# Substitutions in a minibinder against a Pseudomonas DUF3077 protein

The target was a DUF3077 domain-containing protein from Pseudomonas.

Target sequence: MSRARPTLTTAQPFSVIGGKPLFSVNADVPAVDALEHASCLMECAARLSLTVATETAEGGEAFAVHYLAEMVKALIDSCASGAFYSEVKQ

Starting binder sequence: MSKILIKLILITIRILIFYYGFFKAISSDDEEVKEENKEYLKKFSEALEKANKEVKEIIKILAEND

Folding the sequences together gives this model.
């Protein structure tokens, strides 16, 4: 009798500067946890994007939205890769 | 086919489309481009909110299957 295995992240480098990634999503994190963090980041990014669009924002907020979007994409890609890997291994 | 995998791919594609335009917009010094970018930022915010609802649905599915 086997338990259902959770979907896990795969390593996902991102935020490449000068040919080198500054950050990476760690492998082997439960996808539920990674996606919960991605959801929180999306909420922050949505609010900041609207603030930049409707207020006199300096510029740091725009770059913050950019970095949040990169983090969200990397987390989701890592989970999608993990889901694909889980299906192939079966 | 896994519904979860397909949904994650669609969310990533949606984010990429708006993210690419957003990144290009914040890198410009052109005043006309900056003004157009405000409308894009509002649409980006809306796209993020919609994508987040889809992510929350996926979280529920994954949590129920553990």
């Amino acid at each position: 009798m086997s338990r259902a295995r959770p979907t896990l992240t795969t390593a996902q480098p991102f935020s490449v500067i000068g040919g080198k990634p500054l950050f990476s999503v760690n492998a082997d994190v439960p996808a539920v946890d990674a996606l919960e963090h991605a959801s929180c980041l999306m909420e922050c990014a949505a609010r900041l994007s609207l603030t930049v669009a409707t207020e006199t924002a300096e510029g740091g907020e725009a770059f913050a939205v950019h970095y949040l979007a990169e983090m969200v994409k990397a987390l989701i890609d890592s989970c999608a890769s993990g889901a694909f890997y889980s299906e192939v291994k079966q | 086919m896994s519904k979860i995998l397909i949904k994650l791919i669609l969310i990533t594609i949606r984010i990429l489309i708006f993210y690419y335009g957003f990144f290009k917009a914040i890198s410009s010094d052109d005043e006309e481009v900056k003004e157009e970018n405000k409308e894009y930022l509002k649409k980006f915010s809306e796209a993020l909110e919609k994508a987040n609802k889809e992510v929350k649905e996926i979280i529920k599915i994954l949590a129920e299957n553990d």

All structures and effects on binding were computed, and none was measured by experiment.

## 1. Leu16 to Asn and Leu41 to Arg

Upon changing binder Leu16 to Asn in helix 1 and Leu41 to Arg in helix 2, the complex was predicted to form about as readily as before. Asn16 rested against target Lys73, as leucine had. Arg41 traded a backbone hydrogen bond to target Ser49 for a bond to the backbone of target Val52, and both it and binder Lys38 lost contact with target Ala53. The starting design remained the current lead.

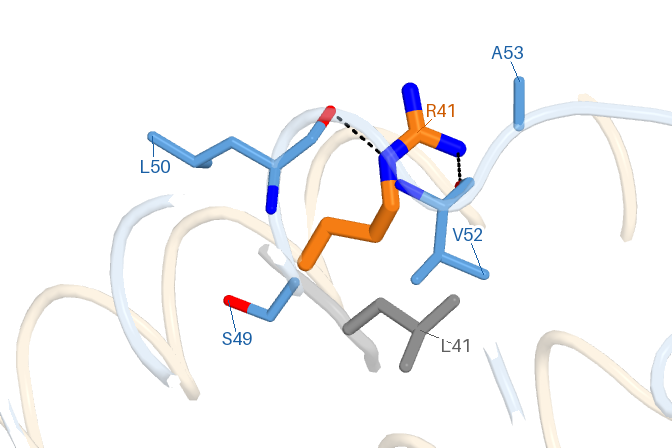
Binder Leu41 to Arg, with the old side chain in gray, the new one in orange, and target Ser49, Leu50, Val52 and Ala53 in blue. In every panel, a dashed line is a polar contact in that particular model; some don't hold up in repeat predictions, and the text doesn't count them.

## 2. Leu16 to Pro

Relative to the current lead, binder Leu16 to Pro did not appreciably alter the predicted association. Proline kept the contact with target Lys73. It usually strains a helix because it lacks a backbone amide hydrogen, but no cost was apparent at the modeled interface. The substitution was not kept.

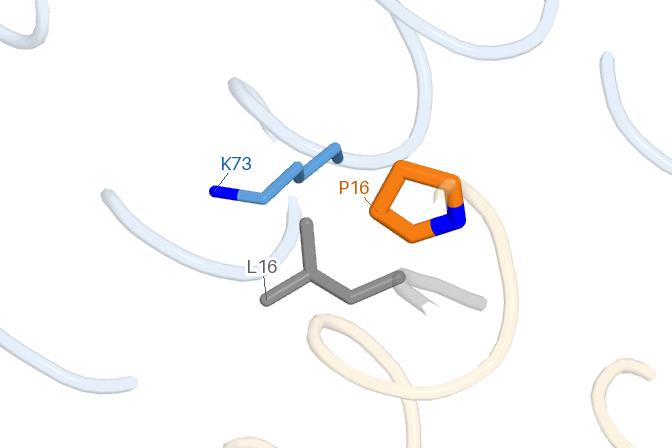
Binder Leu16 to Pro beside target Lys73.

## 3. Tyr19 to Met

For binding to the target, Tyr19 to Met in binder helix 1 was predicted to be beneficial. Tyrosine had hydrogen-bonded to target His66 and Glu70 and lain against both and Ala69. Methionine gave up those bonds and settled against target Ala69, Glu70 and Lys73, while binder Leu5 gained contact with target Ala83. A flexible, unbranched chain may fit along the carbon portions of these side chains better than a rigid ring. This candidate became the current lead.

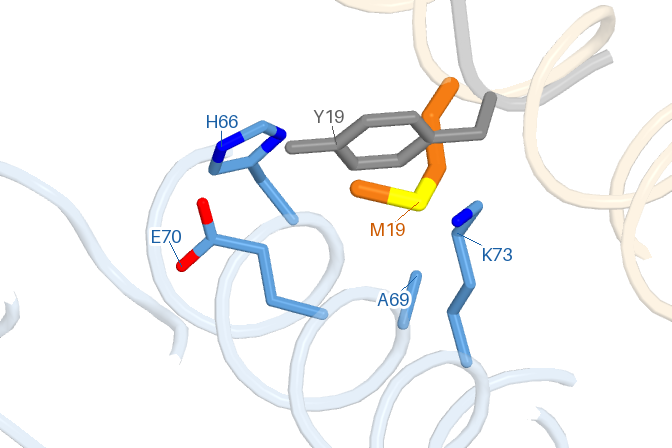
Binder Tyr19 to Met with target His66, Ala69, Glu70 and Lys73.

## 4. Ala51 to Phe and Asn52 to Asp

The modeled complex suggested that Ala51 to Phe and Asn52 to Asp, both in binder helix 2, left binding essentially unchanged. Despite its size, Phe51 only grazed target Met42, as alanine had. Asp52 preserved the hydrogen bond to target Ser39 and the packing against Ser39 and Met42, though it placed a negative charge near target Glu43. Neither substitution was retained.

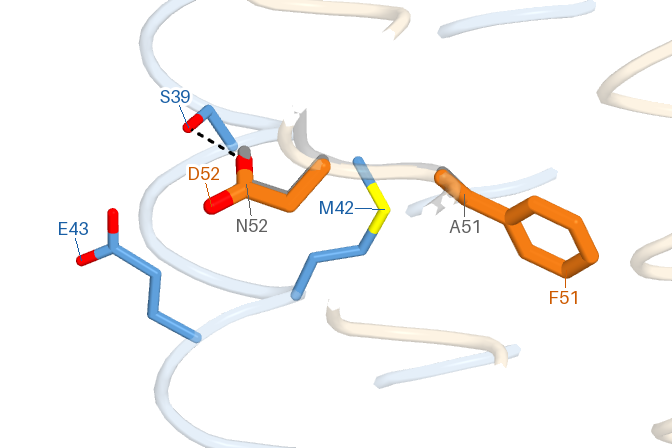
Binder Asn52 to Asp and Ala51 to Phe with target Ser39, Met42 and Glu43.

## 5. Ile59 to Thr

Upon changing Ile59 to Thr in binder helix 2, the complex was expected to form about as readily. Isoleucine had touched target Leu35 and Glu36, whereas threonine touched Val32 and Leu35. Binder Leu62 lost target Val32, and binder Thr12 gained packing against target Asp77. Threonine's similar branched shape may have preserved enough of the fit. The current lead stood.

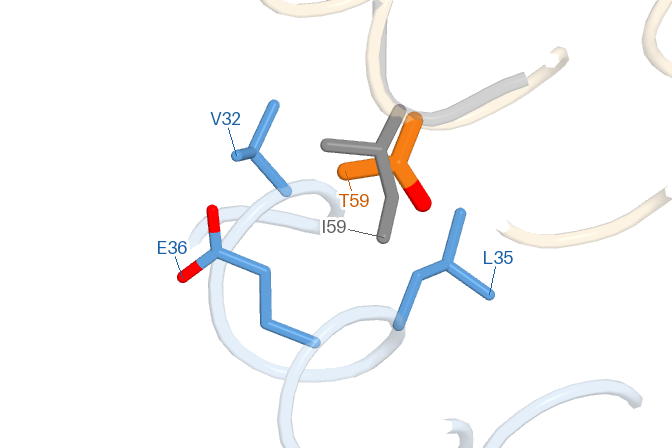
Binder Ile59 to Thr with target Val32, Leu35 and Glu36.

## 6. Lys42 to His and Asn52 to Thr

Relative to the current lead, Lys42 to His with Asn52 to Thr in binder helix 2 weakened the predicted association. His42 leaned on target Leu50, which lysine had only brushed. Thr52 touched target Ser39, Met42 and Glu43 but lacked the hydrogen bond to Ser39. Binder Leu5, Met19 and Phe22 also lost target Ala83, Lys73 and His66, respectively. The missing bond may have contributed, although neither substitution was tested alone. The candidate was dropped.

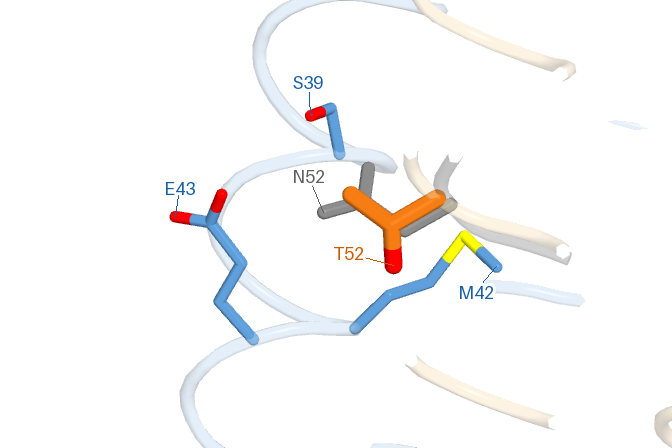
Binder Asn52 to Thr with target Ser39, Met42 and Glu43.

## 7. Leu16 to Gly, Leu41 to Met and Asp66 to Gln

For binding to the target, the combination of binder Leu16 to Gly, Leu41 to Met and Asp66 to Gln was computed to be beneficial. Met41 retained the backbone hydrogen bond to target Ser49 and the contacts with Val52 and Ala53, and extended its packing to target Ser49 and Val65. Gly16 largely withdrew from target Lys73, which gained a hydrogen bond with binder Thr12. At the binder's tail, Gln66 left target Pro6 and only skimmed Ala4.

Methionine's reach or the new bond could explain the gain, but no single substitution could be credited. All three entered the current lead.

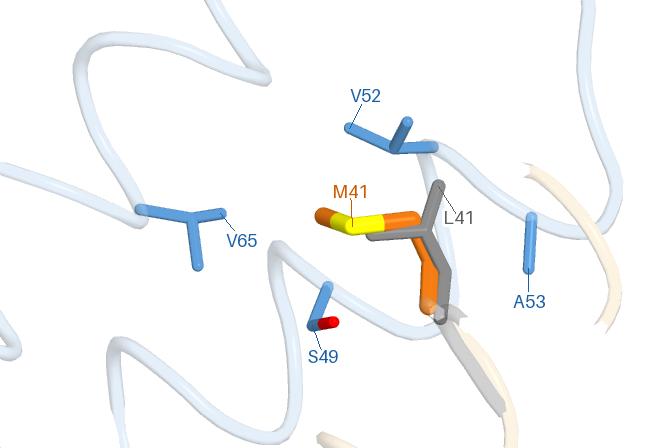
Binder Leu41 to Met with target Ser49, Val52, Ala53 and Val65.

## 8. Phe23 to Lys and Phe44 to Arg

The modeled complex suggested that binder Phe23 to Lys in helix 1 and Phe44 to Arg in helix 2 made little difference to binding. Phe23 had covered target His66, and Phe44 target Val65 and Ala69; neither charged replacement held a lasting contact. Binder Met19, Phe22 and Ile26 also lost contacts. New packing of binder Ile15 against target Val72 and Lys73, and of binder Phe18 against target Ser49, may have compensated. The pair was not kept.

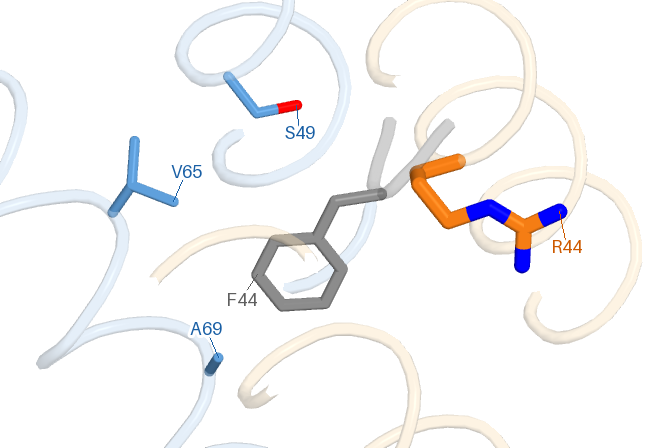
Binder Phe44 to Arg with target Ser49, Val65 and Ala69.

## 9. Ser2 to Gly, Ile15 to Lys and Phe44 to Leu

Upon changing binder Ser2 to Gly, Ile15 to Lys and Phe44 to Leu, the complex was predicted to form less readily. Gly2 lost serine's hydrogen bonding to target Glu87. Lys15 found no stable partner where isoleucine had skirted target Ala69, Val72, Lys73 and Ile76, and Leu44 only grazed target Ser49 and Val65. The binder shifted, with its Lys7 replacing Leu5 against target Ala80 and Phe84. The start of helix 1 may have lost an anchor, but the effects were not separable. The current lead stood.

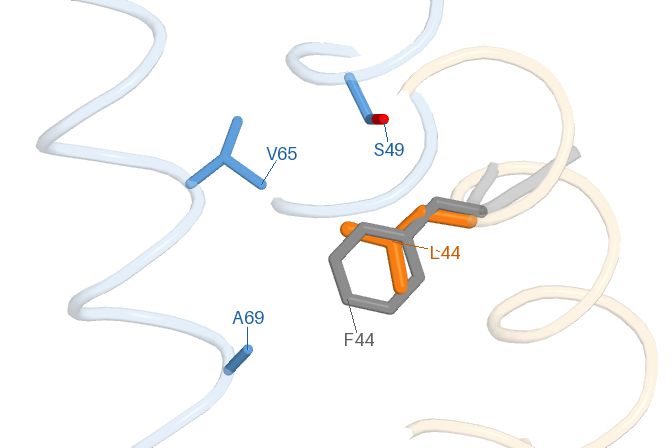
Binder Phe44 to Leu with target Ser49, Val65 and Ala69.

## 10. Leu5 to Gln

Relative to the current lead, Leu5 to Gln in binder helix 1 left the predicted association about the same. Glutamine still lay against target Ala80 and Phe84, losing Ala83 but hydrogen-bonding to the Ala80 backbone. Binder Met41 lost its packing with target Ser49 and Val65. The added bond may have offset the reduced packing. The substitution was not adopted.

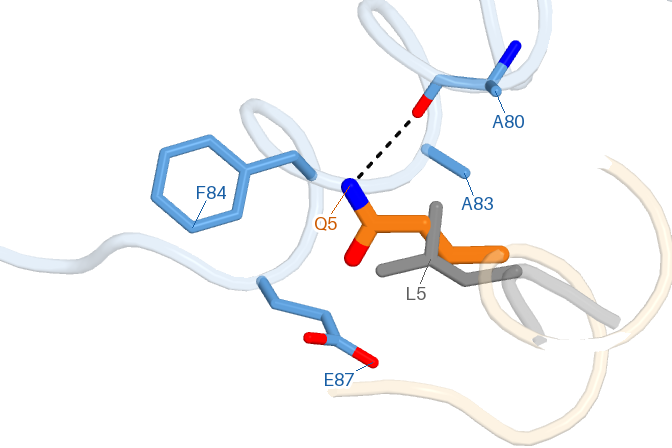
Binder Leu5 to Gln with target Ala80, Ala83, Phe84 and Glu87.

## 11. Met19 to Lys

For binding to the target, binder Met19 to Lys was predicted to be neutral. Lysine kept target Ala69 and Glu70 but not Lys73, and binder Met41 again lost packing with target Ser49 and Val65. The result was consistent with this helix 1 site accepting a long, flexible chain, whether charged or not. Met19 was retained.

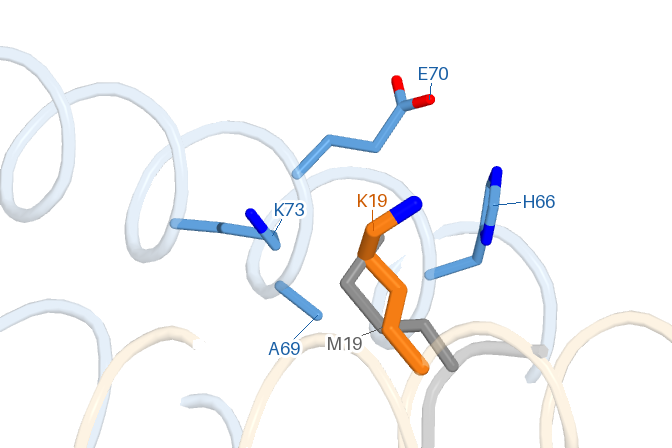
Binder Met19 to Lys with target His66, Ala69, Glu70 and Lys73.

## 12. Leu5 to Tyr, Ile11 to Phe and Phe44 to Leu

The modeled complex suggested that binder Leu5 to Tyr, Ile11 to Phe and Phe44 to Leu together loosened binding. Tyr5 kept target Ala80 and Phe84 but lost Ala83, while Phe11 engaged target Ile76 more fully. Leu44 gave up the ring's packing against target Val65 and Ala69, and binder Met41 lost its backbone hydrogen bond to target Ser49. Leu44 had now appeared in two poorer candidates, although never alone. This one was also discarded.

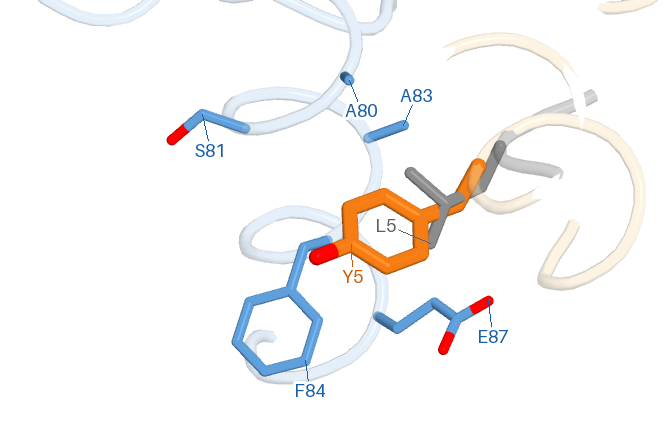
Binder Leu5 to Tyr with target Ala80, Ser81, Ala83, Phe84 and Glu87.

## 13. Phe23 to Ser and Ile26 to Pro

Upon changing binder Phe23 to Ser and Ile26 to Pro, the complex was expected to form about as readily. The respective contacts with target His66 and Phe63 disappeared, while binder Ser45 gained target Ser49. These side chains near the end of helix 1 therefore seemed to contribute little. The current lead was unchanged.

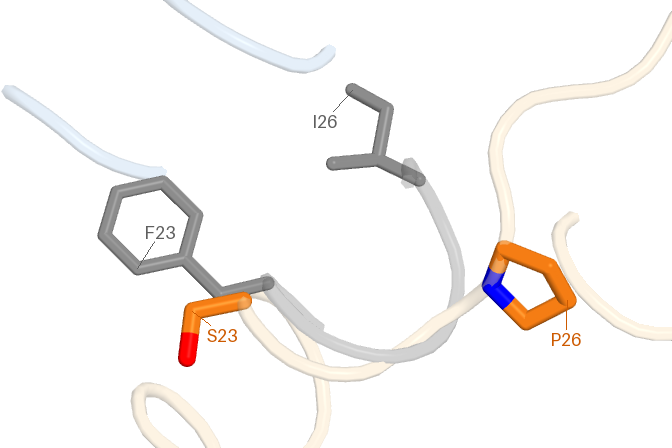
Binder Ile26 to Pro and Phe23 to Ser, with the old binder overlaid on the new pose and no target residue near enough to draw.

## 14. Lys38 to Arg

Relative to the current lead, Lys38 to Arg in binder helix 2 did not noticeably alter the computed association. Arginine preserved the positive charge and the contact with target Ala53, and added a hydrogen bond to the backbone of target Glu55. At the interface edge, competition from water may make such a bond worth little. Lys38 stayed.

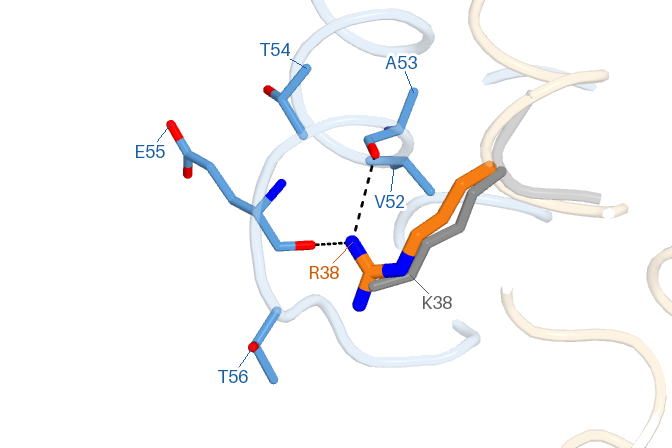
Binder Lys38 to Arg with target Val52, Ala53, Thr54, Glu55 and Thr56.

## 15. Met41 to Ile

For binding to the target, binder Met41 to Ile was computed to be neutral. The shorter, branched residue touched target Ser49 and Ala53 but lost Val52, Val65 and the backbone hydrogen bond to Ser49. Binder Phe44 also lost target Ala69. This tolerance argued against methionine's reach as the sole source of the gain in candidate 7. Met41 remained.

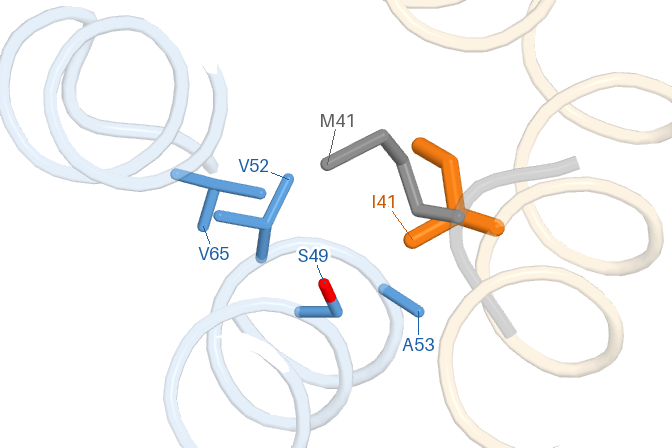
Binder Met41 to Ile with target Ser49, Val52, Ala53 and Val65.

## 16. Leu48 to Phe and Ala51 to Asn

The modeled complex suggested that Leu48 to Phe with Ala51 to Asn, in binder helix 2, tightened binding. Leucine had rested on target Ala45 and Ala46, whereas the ring spanned target Met42, Ala45 and Ala69. Binder Phe44 exchanged target Ala69 for Ser49, binder Met41 lost some packing, and binder Ile15 gained target Lys73.

Asn51 remained marginal to target Met42, so the likelier contributor was Phe48, which may fill the room left by the target's small alanines. It was not tested alone. Both substitutions entered the current lead.

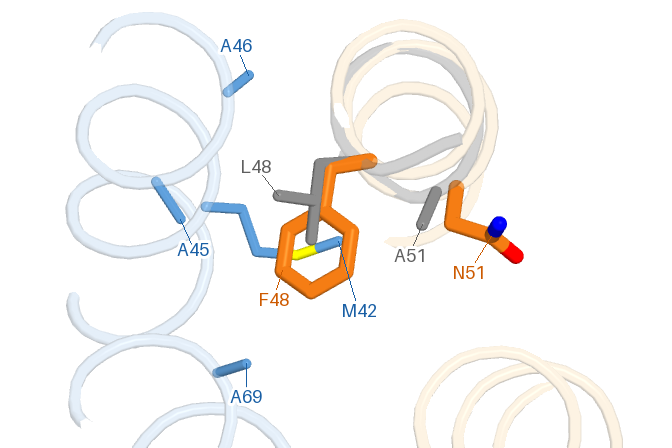
Binder Leu48 to Phe and Ala51 to Asn with target Met42, Ala45, Ala46 and Ala69.

## 17. Ile15 to Leu

Upon changing Ile15 to Leu in binder helix 1, the complex was predicted to form less readily. Isoleucine had pressed against target Lys73, while leucine only brushed Val72, Lys73 and Ile76. Binder Phe44 lost target Ser49, although other helix 2 residues gained contacts. Because the two side chains are isomers, shape probably mattered more than size. Ile15 was kept.

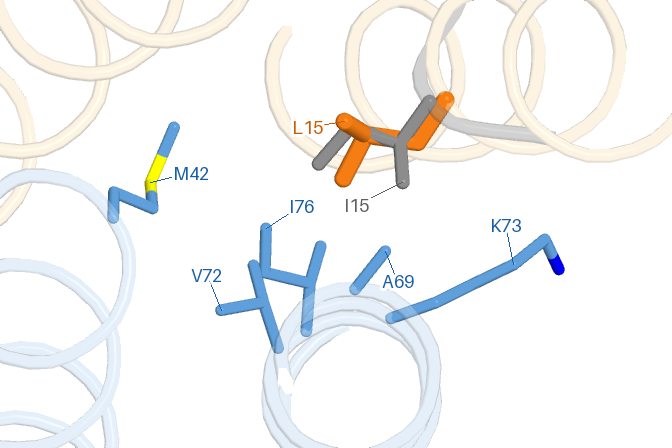
Binder Ile15 to Leu with target Met42, Ala69, Val72, Lys73 and Ile76.

## 18. Ser45 to Tyr

Relative to the current lead, Ser45 to Tyr in binder helix 2 weakened the predicted association. Tyrosine touched target Ala46 and Leu50 but lacked serine's hydrogen bond to the Ala46 backbone. Target Ser49 lost its bond with binder Met41 and its contact with binder Phe44, and binder Ile15 lost target Lys73. The ring was probably too bulky for this close approach between helices. The candidate was rejected.

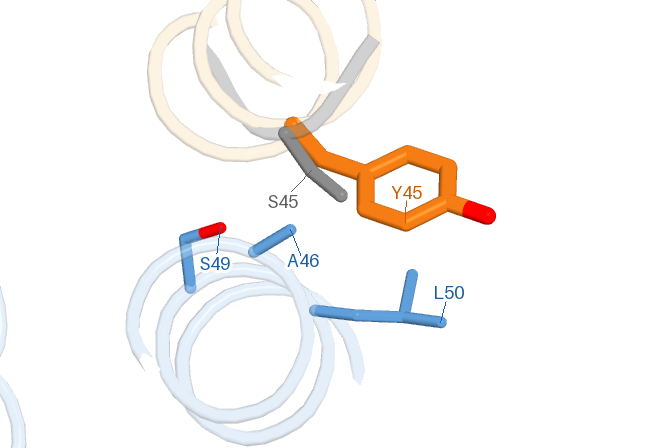
Binder Ser45 to Tyr with target Ala46, Ser49 and Leu50.

## 19. Ser2 to Ile and Lys38 to Arg

For binding to the target, binder Ser2 to Ile with Lys38 to Arg was predicted to be detrimental. Ile2 touched target Glu87 without the former backbone hydrogen bond, while Arg38 kept target Ala53. Packing against target Ser49 passed from binder Phe44 to Met41. Since Arg38 alone had been neutral in an earlier lead, position 2 was the likelier cause. Neither substitution was kept.

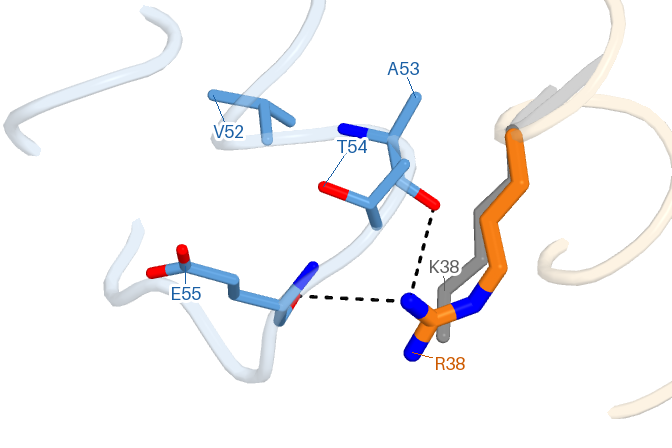
Binder Lys38 to Arg with target Val52, Ala53, Thr54 and Glu55.

## Final design and predicted preferences

Candidate 16 was the best design overall, with a confidently modeled interface and far better predicted binding than the start. It carried Leu16 to Gly, Tyr19 to Met, Leu41 to Met, Leu48 to Phe, Ala51 to Asn and Asp66 to Gln.

Final binder sequence: MSKILIKLILITIRIGIFMYGFFKAISSDDEEVKEENKEYMKKFSEAFEKNNKEVKEIIKILAENQ

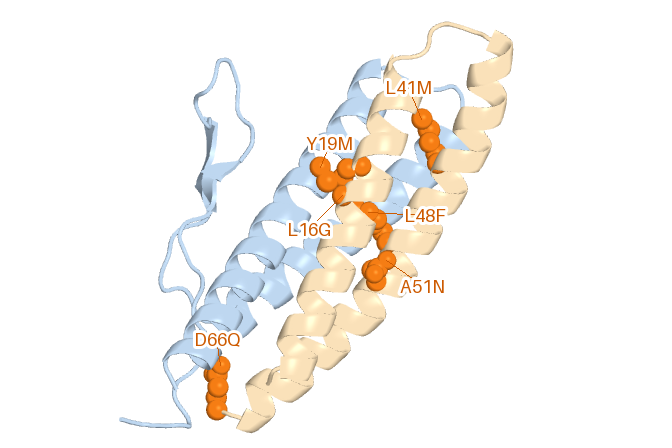
The whole final complex, with the target in pale blue, the binder in pale orange and side chains that differ from the start as orange spheres.

The predictions favored two binder helices laying mostly nonpolar side chains across an alanine-rich target surface. At the binder's center, they favored isoleucine at 15, a flexible methionine or lysine at 19 and, probably, phenylalanine at 48. Binder Leu5, Leu8, Phe22, Met41, Phe44, Val55 and Ile59 extended the packing, although Leu8, Phe22 and Val55 were never varied.

Small polar binder residues appeared to be favored at the hydrogen-bonding sites: Ser2 with target Glu87, Ser45 with target Ala46, and Asn52 or Asp52 with target Ser39. Binder Thr12 bonded to target Lys73 and Asp77, and binder Lys56 formed a salt bridge with target Glu43, but neither was tested. Binder positions 5, 16, 23, 26, 38, 41 and 59 each tolerated some change.

The predictions disfavored leucine at binder position 15 and tyrosine at 19 or 45. Less certainly, because the substitutions came in combinations, they disfavored replacing Ser2 or introducing Lys15, Leu44 or Thr52.